Mutations in a minibinder against a TerB family tellurite resistance protein

The binder covers a largely helical surface of a TerB family tellurite resistance protein from Bacteroidota. Acidic and amide side chains share this surface with a tryptophan, a cysteine and a phenylalanine. All structures and binding effects described here are computed predictions, not experimental findings.

Target sequence, possibly a single domain: MRDRKEILKDIILINGDLSLLEKELSPYSWDVEESLIVLKGIDFVTLFKKSIEDKVTFESLVKWANLIECRDDIDFETDVLQEYIFEIANPEINGELTRERVNEIILDLEMKIERTE

Starting binder, 91 residues: GEIRLTLKAAEDGEDPELAKELVEKMRAYFEKLARRAARGYEDVVEIIALPKVDGGRLILYVYIIDENGEEHEVRIRFSAVYFAPLLRLLQ

Co-folded model of the target and the binder:
Amino acid sequence: MRDRKEILKDIILINGDLSLLEKELSPYSWDVEESLIVLKGIDFVTLFKKSIEDKVTFESLVKWANLIECRDDIDFETDVLQEYIFEIANPEINGELTRERVNEIILDLEMKIERTE
Amino acid sequence: GEIRLTLKAAEDGEDPELAKELVEKMRAYFEKLARRAARGYEDVVEIIALPKVDGGRLILYVYIIDENGEEHEVRIRFSAVYFAPLLRLLQ
Repeated sequence: MRDRKEILKDIILINGDLSLLEKELSPYSWDVEESLIVLKGIDFVTLFKKSIEDKVTFESLVKWANLIECRDDIDFETDVLQEYIFEIANPEINGELTRERVNEIILDLEMKIERTE
Repeated sequence: GEIRLTLKAAEDGEDPELAKELVEKMRAYFEKLARRAARGYEDVVEIIALPKVDGGRLILYVYIIDENGEEHEVRIRFSAVYFAPLLRLLQ
């Protein structure tokens, strides 16, 4: 059984089959006192660029966001990343993800990353 | 086997009317989250999910009962970031 943090890193990067990663994560309790890993803007941008390159499907992005949403063991570098996770995880509320929207998110996050103090 | 899921508003929270409204308008969403939380447990026969305002924040309490009658509690804590989208859906 792999260390929980290693499994979470693979989920964040979609480094493997998300269904198998979810099953591998299942023995670990949902509740933790502190997050174990932080989803960073650069991780988000890297993954979303892969989707524009047709290396990751939009269906996989939705599944990825659903795995991450509302977990105590994953924190977010910025609040806007959490807002994007909510948007992507819940197309029935927020609409289907499109290539145009993916590009808008990439540009927004790249701009915010370049505004480092 | 089939897993029985009950979603109900906590009557003893800091804002029981909000909890009632969330159960009414966001049932599918909270049931999705409760089922996901239960995936980490074996031999589950029942899930009880209660949205509740507690300590000034929205918490979804999830009680997971296995076939041996053992009960596990999971708390899904909603950040302020999630509050704004949820509140808009209630309007």

From the binder's first helix, Tyr29, Lys32, Arg36 and Arg39 make polar contacts with target Glu22, Asn66, Glu69 and Asn90. Its fourth strand runs past target Trp30, Asp31, Cys70 and Asp72, and its second helix lies along the target helix bearing Gln82 and Phe86. Each variant is made from the running best, initially the starting binder, and compared with it.

1. With I76V and V81T, the binder is predicted to hold the target about as tightly as the running best. In the fourth strand, Val76 keeps the contacts of Ile76 with target Trp30 and Cys70. In the second helix, Thr81 gains a hydrogen bond to target Asp79 but leaves Gln82 and Glu83, perhaps an even exchange. Neither mutation is kept.

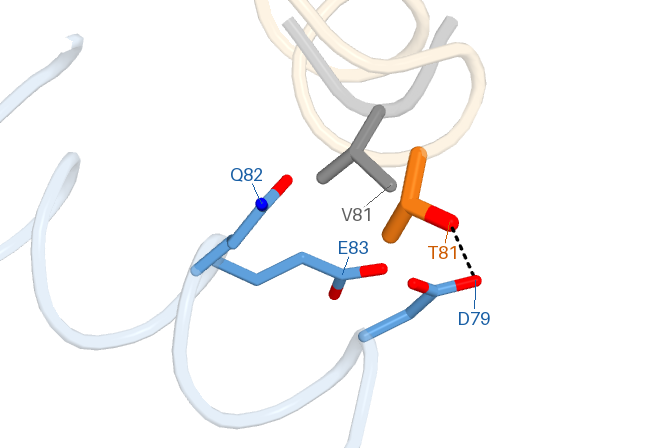
V81T beside target Asp79, Gln82 and Glu83, with the old side chain in gray, the new one in orange and target residues in blue. Here and below, any dashes link polar atoms that lie close in one sampled model; a bond that most other predictions lack is treated as absent in the text.

2. The likely effect of R36V and R77M is that binding gets much weaker. Binder Arg36 normally hydrogen-bonds to the backbone of target Asn66 and Glu69, while binder Arg77 forms salt bridges with target Asp31 and Asp72. The variant cannot be placed reliably, but neither nonpolar side chain could supply those bonds. Both mutations are discarded.

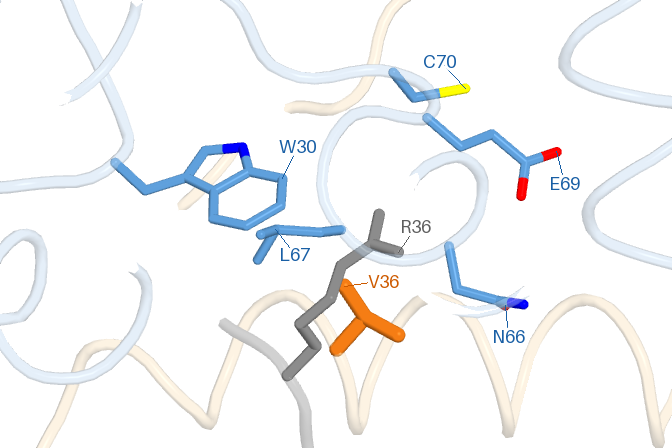
R36V with target Trp30, Asn66, Glu69 and Cys70.

3. Were the binder to take on Y82W and L89M, the expected result would be little change in binding. In the second helix, Trp82 still covers target Glu69, Gln82 and Phe86, though it loses the tyrosine's hydrogen bond to Glu69 and its contact with Cys70. Binder Met89 meets target Ile93 as leucine does. The running best stands.

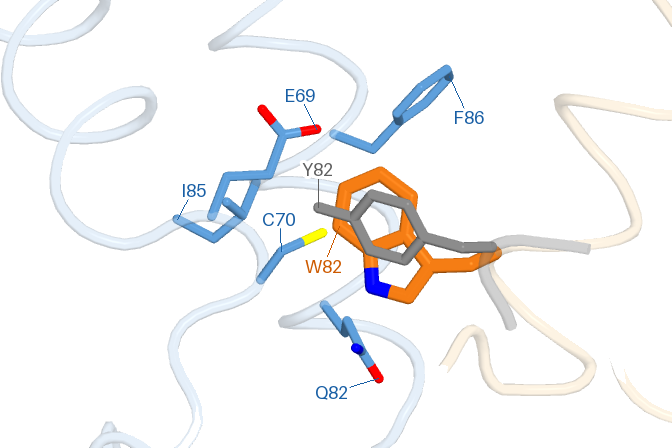
Y82W with target Glu69, Cys70, Gln82 and Phe86.

4. With K32H and R36H, the binder is predicted to hold the target far more loosely. In the running best, Lys32 hydrogen-bonds to target Asn66 and Asn90, and Arg36 reaches the target backbone. Histidine, shorter and mostly uncharged, may not span these gaps, although the variant has no dependable placement to confirm this. Neither mutation is retained.

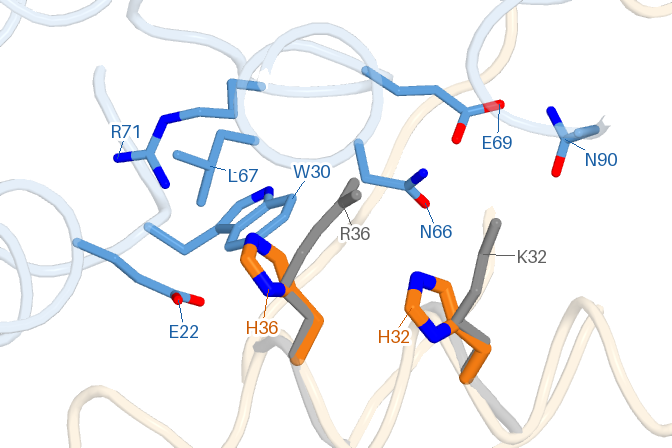
K32H and R36H, laid onto the earlier design's pose, with target Trp30, Asn66, Glu69 and Asn90.

5. The modelled effect of R39Y and G40N is that binding gets neither stronger nor weaker. In the first helix, Tyr39 rests against target Glu22 in place of a salt bridge, and Asn40 meets target Ser26, which glycine only grazes. Either the bridge contributes little or the new contacts offset it. The pair is set aside.

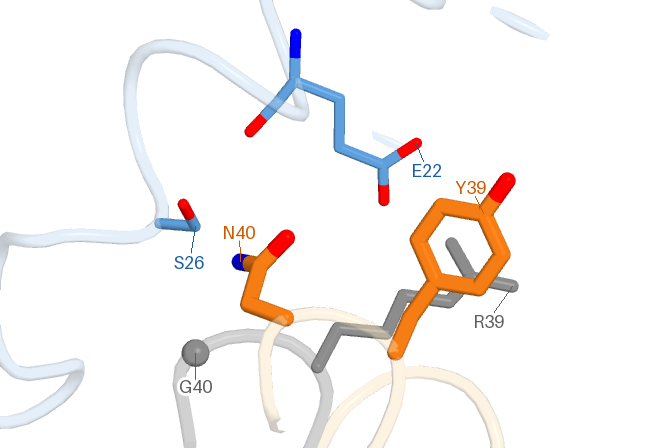
R39Y and G40N with target Glu22 and Ser26.

6. Were the binder to adopt F78L and Y82F, predicted binding would stay about the same. Binder loop residue 78 draws back from target Cys70. Binder Phe82 remains against target Gln82 and Phe86 but loses Cys70 and Glu69, suggesting that the tyrosine's hydrogen bond is dispensable here. Neither mutation is carried forward.

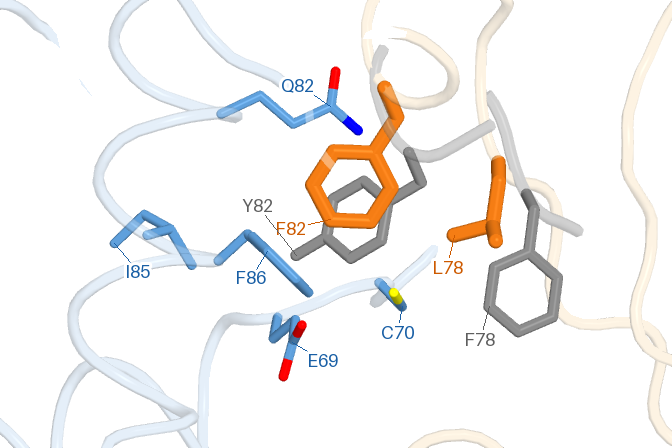
F78L and Y82F with target Glu69, Cys70, Gln82 and Phe86.

7. With R36Q and R39Y, the binder is expected to hold the target more loosely. Binder Gln36 hydrogen-bonds to target Asn66 but lacks arginine's backbone bonds, and binder Tyr39 again leans on target Glu22. Since R39Y is tolerated in variant 5, position 36 is the likelier cause. Both mutations are dropped.

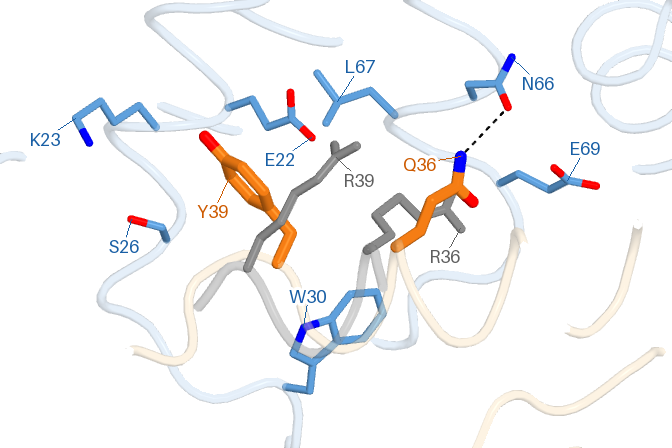
R36Q and R39Y with target Glu22, Trp30, Asn66 and Glu69.

8. The predicted effect of M26F and Y82K is that binding gets much stronger. In the first helix, Phe26 settles against target Ile93, which methionine only brushes. Binder Lys82 keeps target Cys70 and Gln82 but gives up Glu69 and Phe86. The binder also loses the Ser79 hydrogen bond to target Gln82 and the Leu89 contact with target Ile93. The new nonpolar contact may help, but the contacts do not explain so large a gain, and neither mutation is tested alone. This variant becomes the running best.

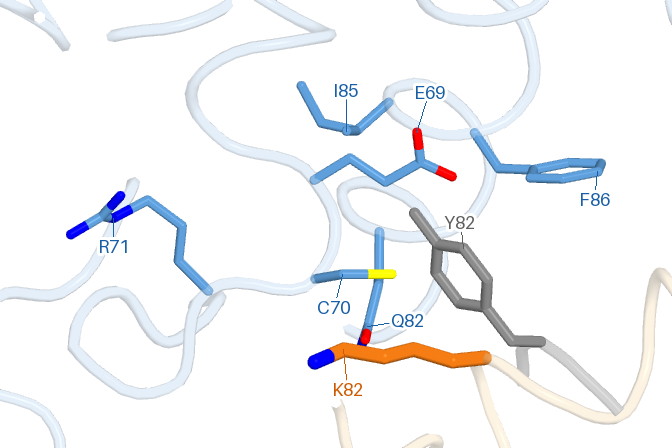
Y82K with target Glu69, Cys70, Gln82 and Phe86.

9. Were the binder to take on Y29W and L33I, the computed result would be a large loss of binding. In the first helix, Trp29 keeps the hydrogen bond to target Glu69 but leaves Asn90 and Ile93, and both new side chains meet target Cys70. Binder Lys32 gains a salt bridge to target Glu69, while binder Arg36, Val81 and Lys82 lose contacts. The altered shapes may unsettle their neighbours. The pair is rejected.

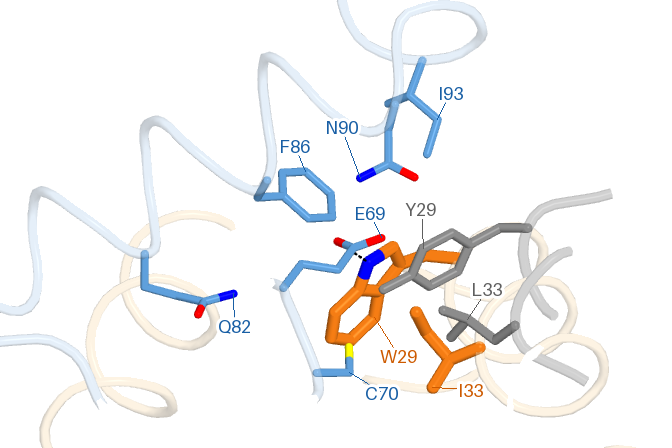
Y29W and L33I with target Glu69, Cys70, Phe86, Asn90 and Ile93.

10. With A10F, the binder is modelled as binding much like the running best. This binder loop position makes no lasting contact with the target as either alanine or phenylalanine, so the added ring apparently finds no partner. The mutation is not kept.

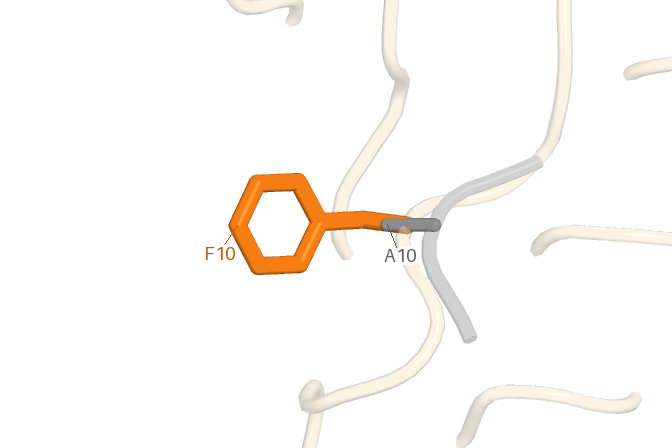
A10F, with no target residue near enough to draw.

11. The expected effect of A37G and R75Q is that binding stays about level. Binder residue 37, in the first helix, only skims target Trp30 before and after. Binder residue 75, in the fourth strand, stays at the fringe of target Trp30 and Asp31, and as glutamine also grazes Asp72. The running best is unchanged.

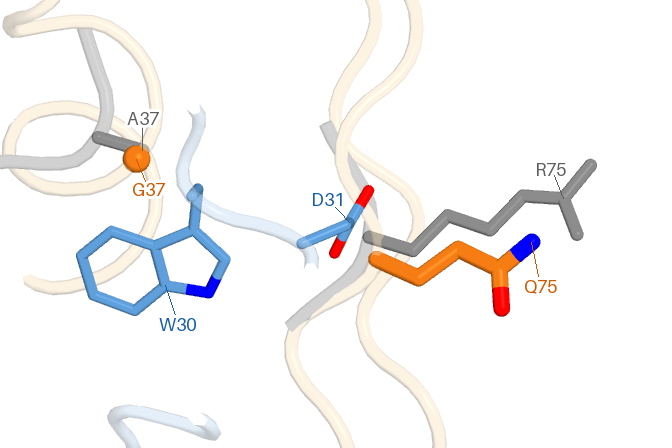
A37G and R75Q with target Trp30 and Asp31.

12. Were the binder to acquire L5I and R39D, the predicted result would be no real change in binding. Binder residue 5, in the first strand, lies outside the interface. Binder Asp39 puts a negative charge near target Glu22, and tolerance of this suggests that the original salt bridge matters little. Elsewhere, the binder's Arg75 backbone bonds to target Asp31, its Arg36 loses the bond to target Glu69, and its Val74 leaves target Trp30. Neither mutation is retained.

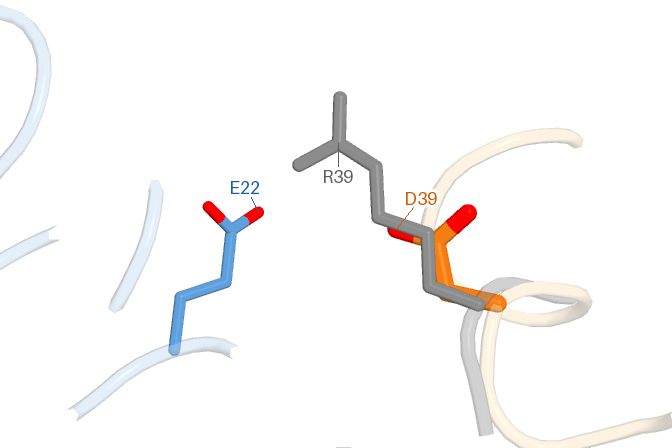
R39D with target Glu22.

13. With K82I and L86I, the binder is predicted to hold the target far more loosely. Binder Ile82 trades target Cys70 for Phe86, which binder Ile86 still touches but Leu89 no longer does. Binder Ser79 and Val81 regain target Gln82 and Glu83, respectively. These shifts do not explain the loss, though beta-branched side chains may sit poorly in the second helix. Both mutations are discarded.

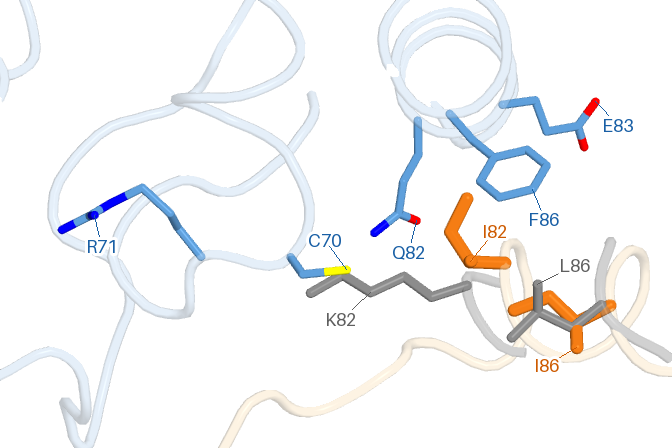
K82I and L86I with target Cys70, Gln82, Glu83 and Phe86.

14. The computed effect of R36E is that binding gets much weaker. Binder Glu36 loses the hydrogen bonds to the backbone of target Asn66 and Glu69 and merely brushes Trp30, while binder Phe26 parts from target Ile93. Glutamate cannot donate such bonds and is probably repelled by this acidic surface. This single mutation isolates the importance of binder Arg36, which stays.

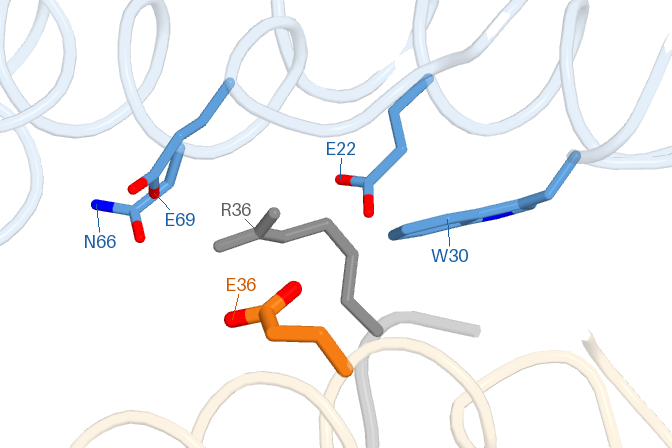
R36E with target Glu22, Trp30, Asn66 and Glu69.

15. Were the binder to take on P85I, the predicted result would be an improvement in binding. In the second helix, Ile85 keeps proline's contact with target Phe86 and extends to Glu83. Binder Ser79 regains its hydrogen bond to target Gln82, although binder Phe26 and Lys82 leave target Ile93 and Cys70, respectively. Isoleucine offers more nonpolar surface and restores a backbone NH, either of which may help. The mutation joins the running best.

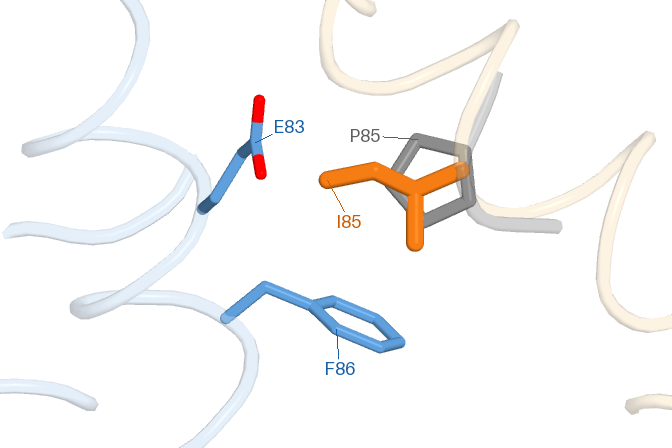
P85I with target Glu83 and Phe86.

16. With E24D, the binder is expected to bind much as the running best does. Although position 24 belongs to the binder's first helix, neither acid engages the target consistently, and the charge is conserved. The mutation is left out.

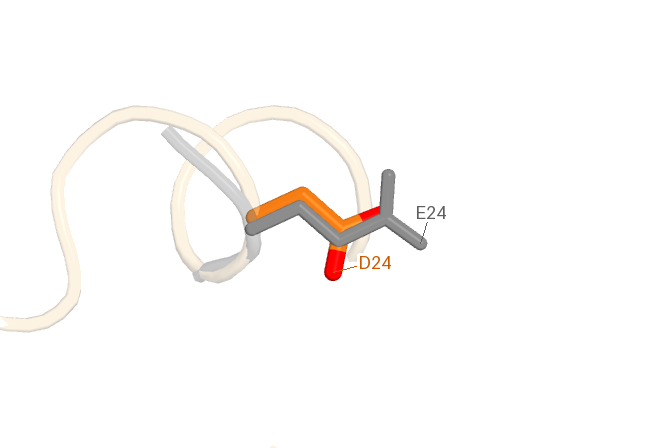
E24D, with no target residue within drawing range.

17. The modelled effect of S79Q and V81H is that binding gets weaker. In the binder loop, Gln79 preserves the hydrogen bond to target Gln82. Binder His81 keeps valine's contacts with target Asp79 and Gln82 and adds a hydrogen bond to Glu83. The contacts do not account for the decline, though the larger side chains may be harder to accommodate. Neither is kept.

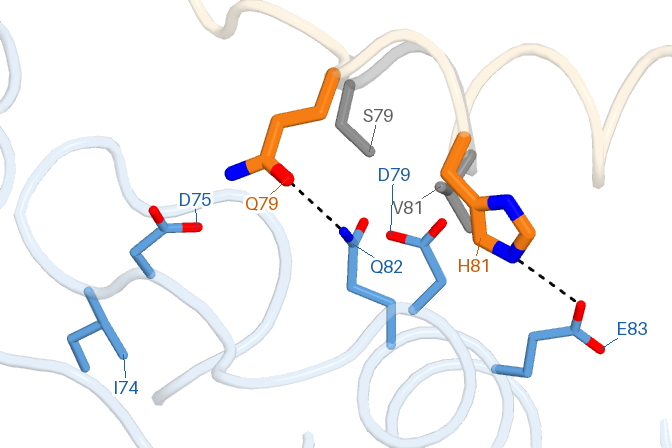
S79Q and V81H with target Asp79, Gln82 and Glu83.

18. Were the binder to adopt K52H and I85R, the expected result would be a large loss of binding. Binder residue 52, in the second strand, stays clear of the target. Binder Arg85 still meets target Phe86 and bonds to Asn94, but leaves Glu83. Binder Val81 loses target Gln82, while binder Phe26 and Arg39 gain contact with target Ile93 and Glu22. A long, charged side chain at 85 probably suits this site less well than isoleucine. The pair is dropped.

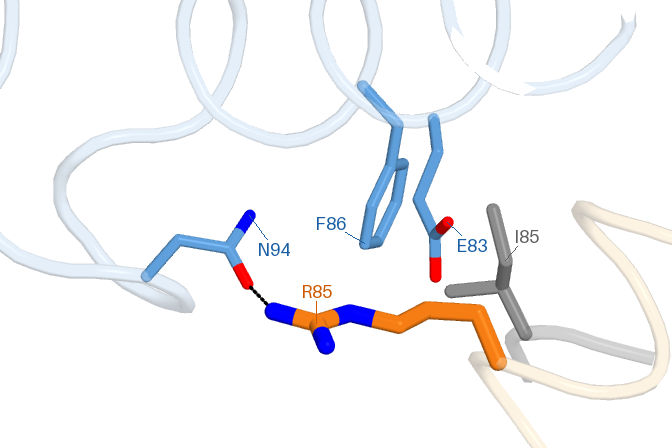
I85R with target Glu83, Phe86 and Asn94.

19. With E73V and K82Y, the binder is predicted to hold the target more tightly. Binder residue 73, in the fourth strand, only grazes target Asp31 in either form. In the running best, Lys82 forms a salt bridge with target Glu69 and touches Phe86. The restored tyrosine lies against target Glu69, Cys70, Gln82 and Phe86 and hydrogen-bonds to Glu69 and the Phe86 backbone. This broader fit may explain the gain, though removing an acid near target Asp31 could also contribute. Both mutations are kept.

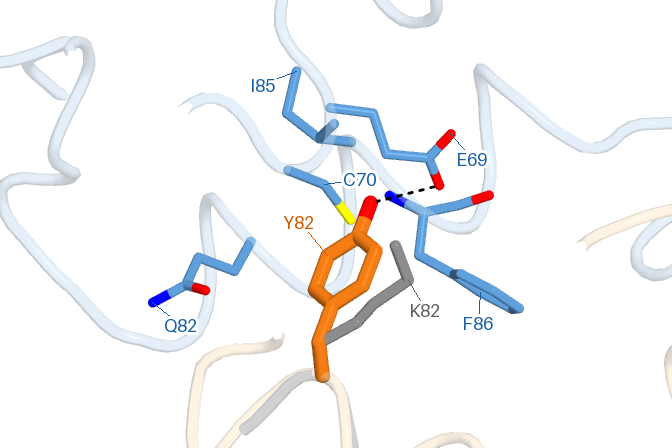
K82Y with target Glu69, Cys70, Gln82 and Phe86.

Variant 19 is the best design overall, with a confidently modelled interface and predicted binding far stronger than at the start. It carries M26F, E73V and P85I, position 82 having returned to tyrosine.

Final binder: GEIRLTLKAAEDGEDPELAKELVEKFRAYFEKLARRAARGYEDVVEIIALPKVDGGRLILYVYIIDENGEEHVVRIRFSAVYFAILLRLLQ

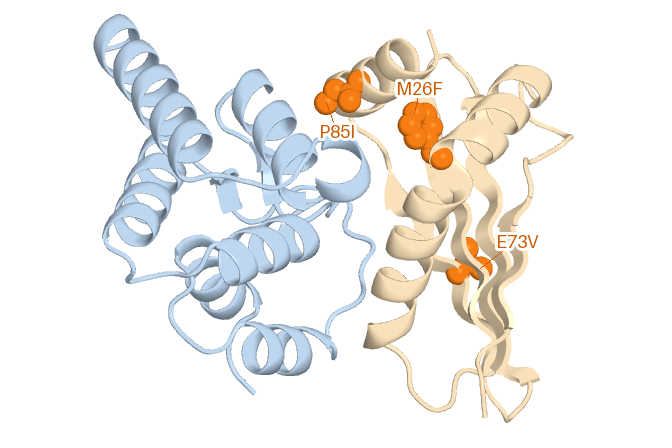
The final complex, with the target in pale blue, the binder in pale orange and side chains that differ from the start as orange spheres.

The predictions favor a binder that brings hydrogen-bond donors to target Asn66, Glu69 and Asn90 and surrounds target Phe86 with nonpolar side chains. The clearest preference is for arginine at binder position 36, reaching the target backbone; every variant that replaces it fares worse. Binder Tyr29 and Lys32 complete this polar group, although each is changed only alongside another residue.

Around target Phe86, the favored binder residues are Tyr82, Ile85, Leu86 and Leu89, with other aromatic rings tolerated at 82 in the starting design. Binder Phe26 arrives with a large predicted gain, but its contact with target Ile93 does not persist. The best model also sets nonpolar binder residues 74, 76 and 78 against target Trp30 and Cys70, and binder Arg77 against target Asp31 and Asp72. Binder position 39 is permissive.

The predictions argue against shorter or acidic side chains at binder position 36, and prefer isoleucine to proline at 85. On the less direct evidence of paired mutations, they also disfavor binder Arg85, Trp29 with Ile33, Ile82 with Ile86, and the bulkier Gln79 with His81.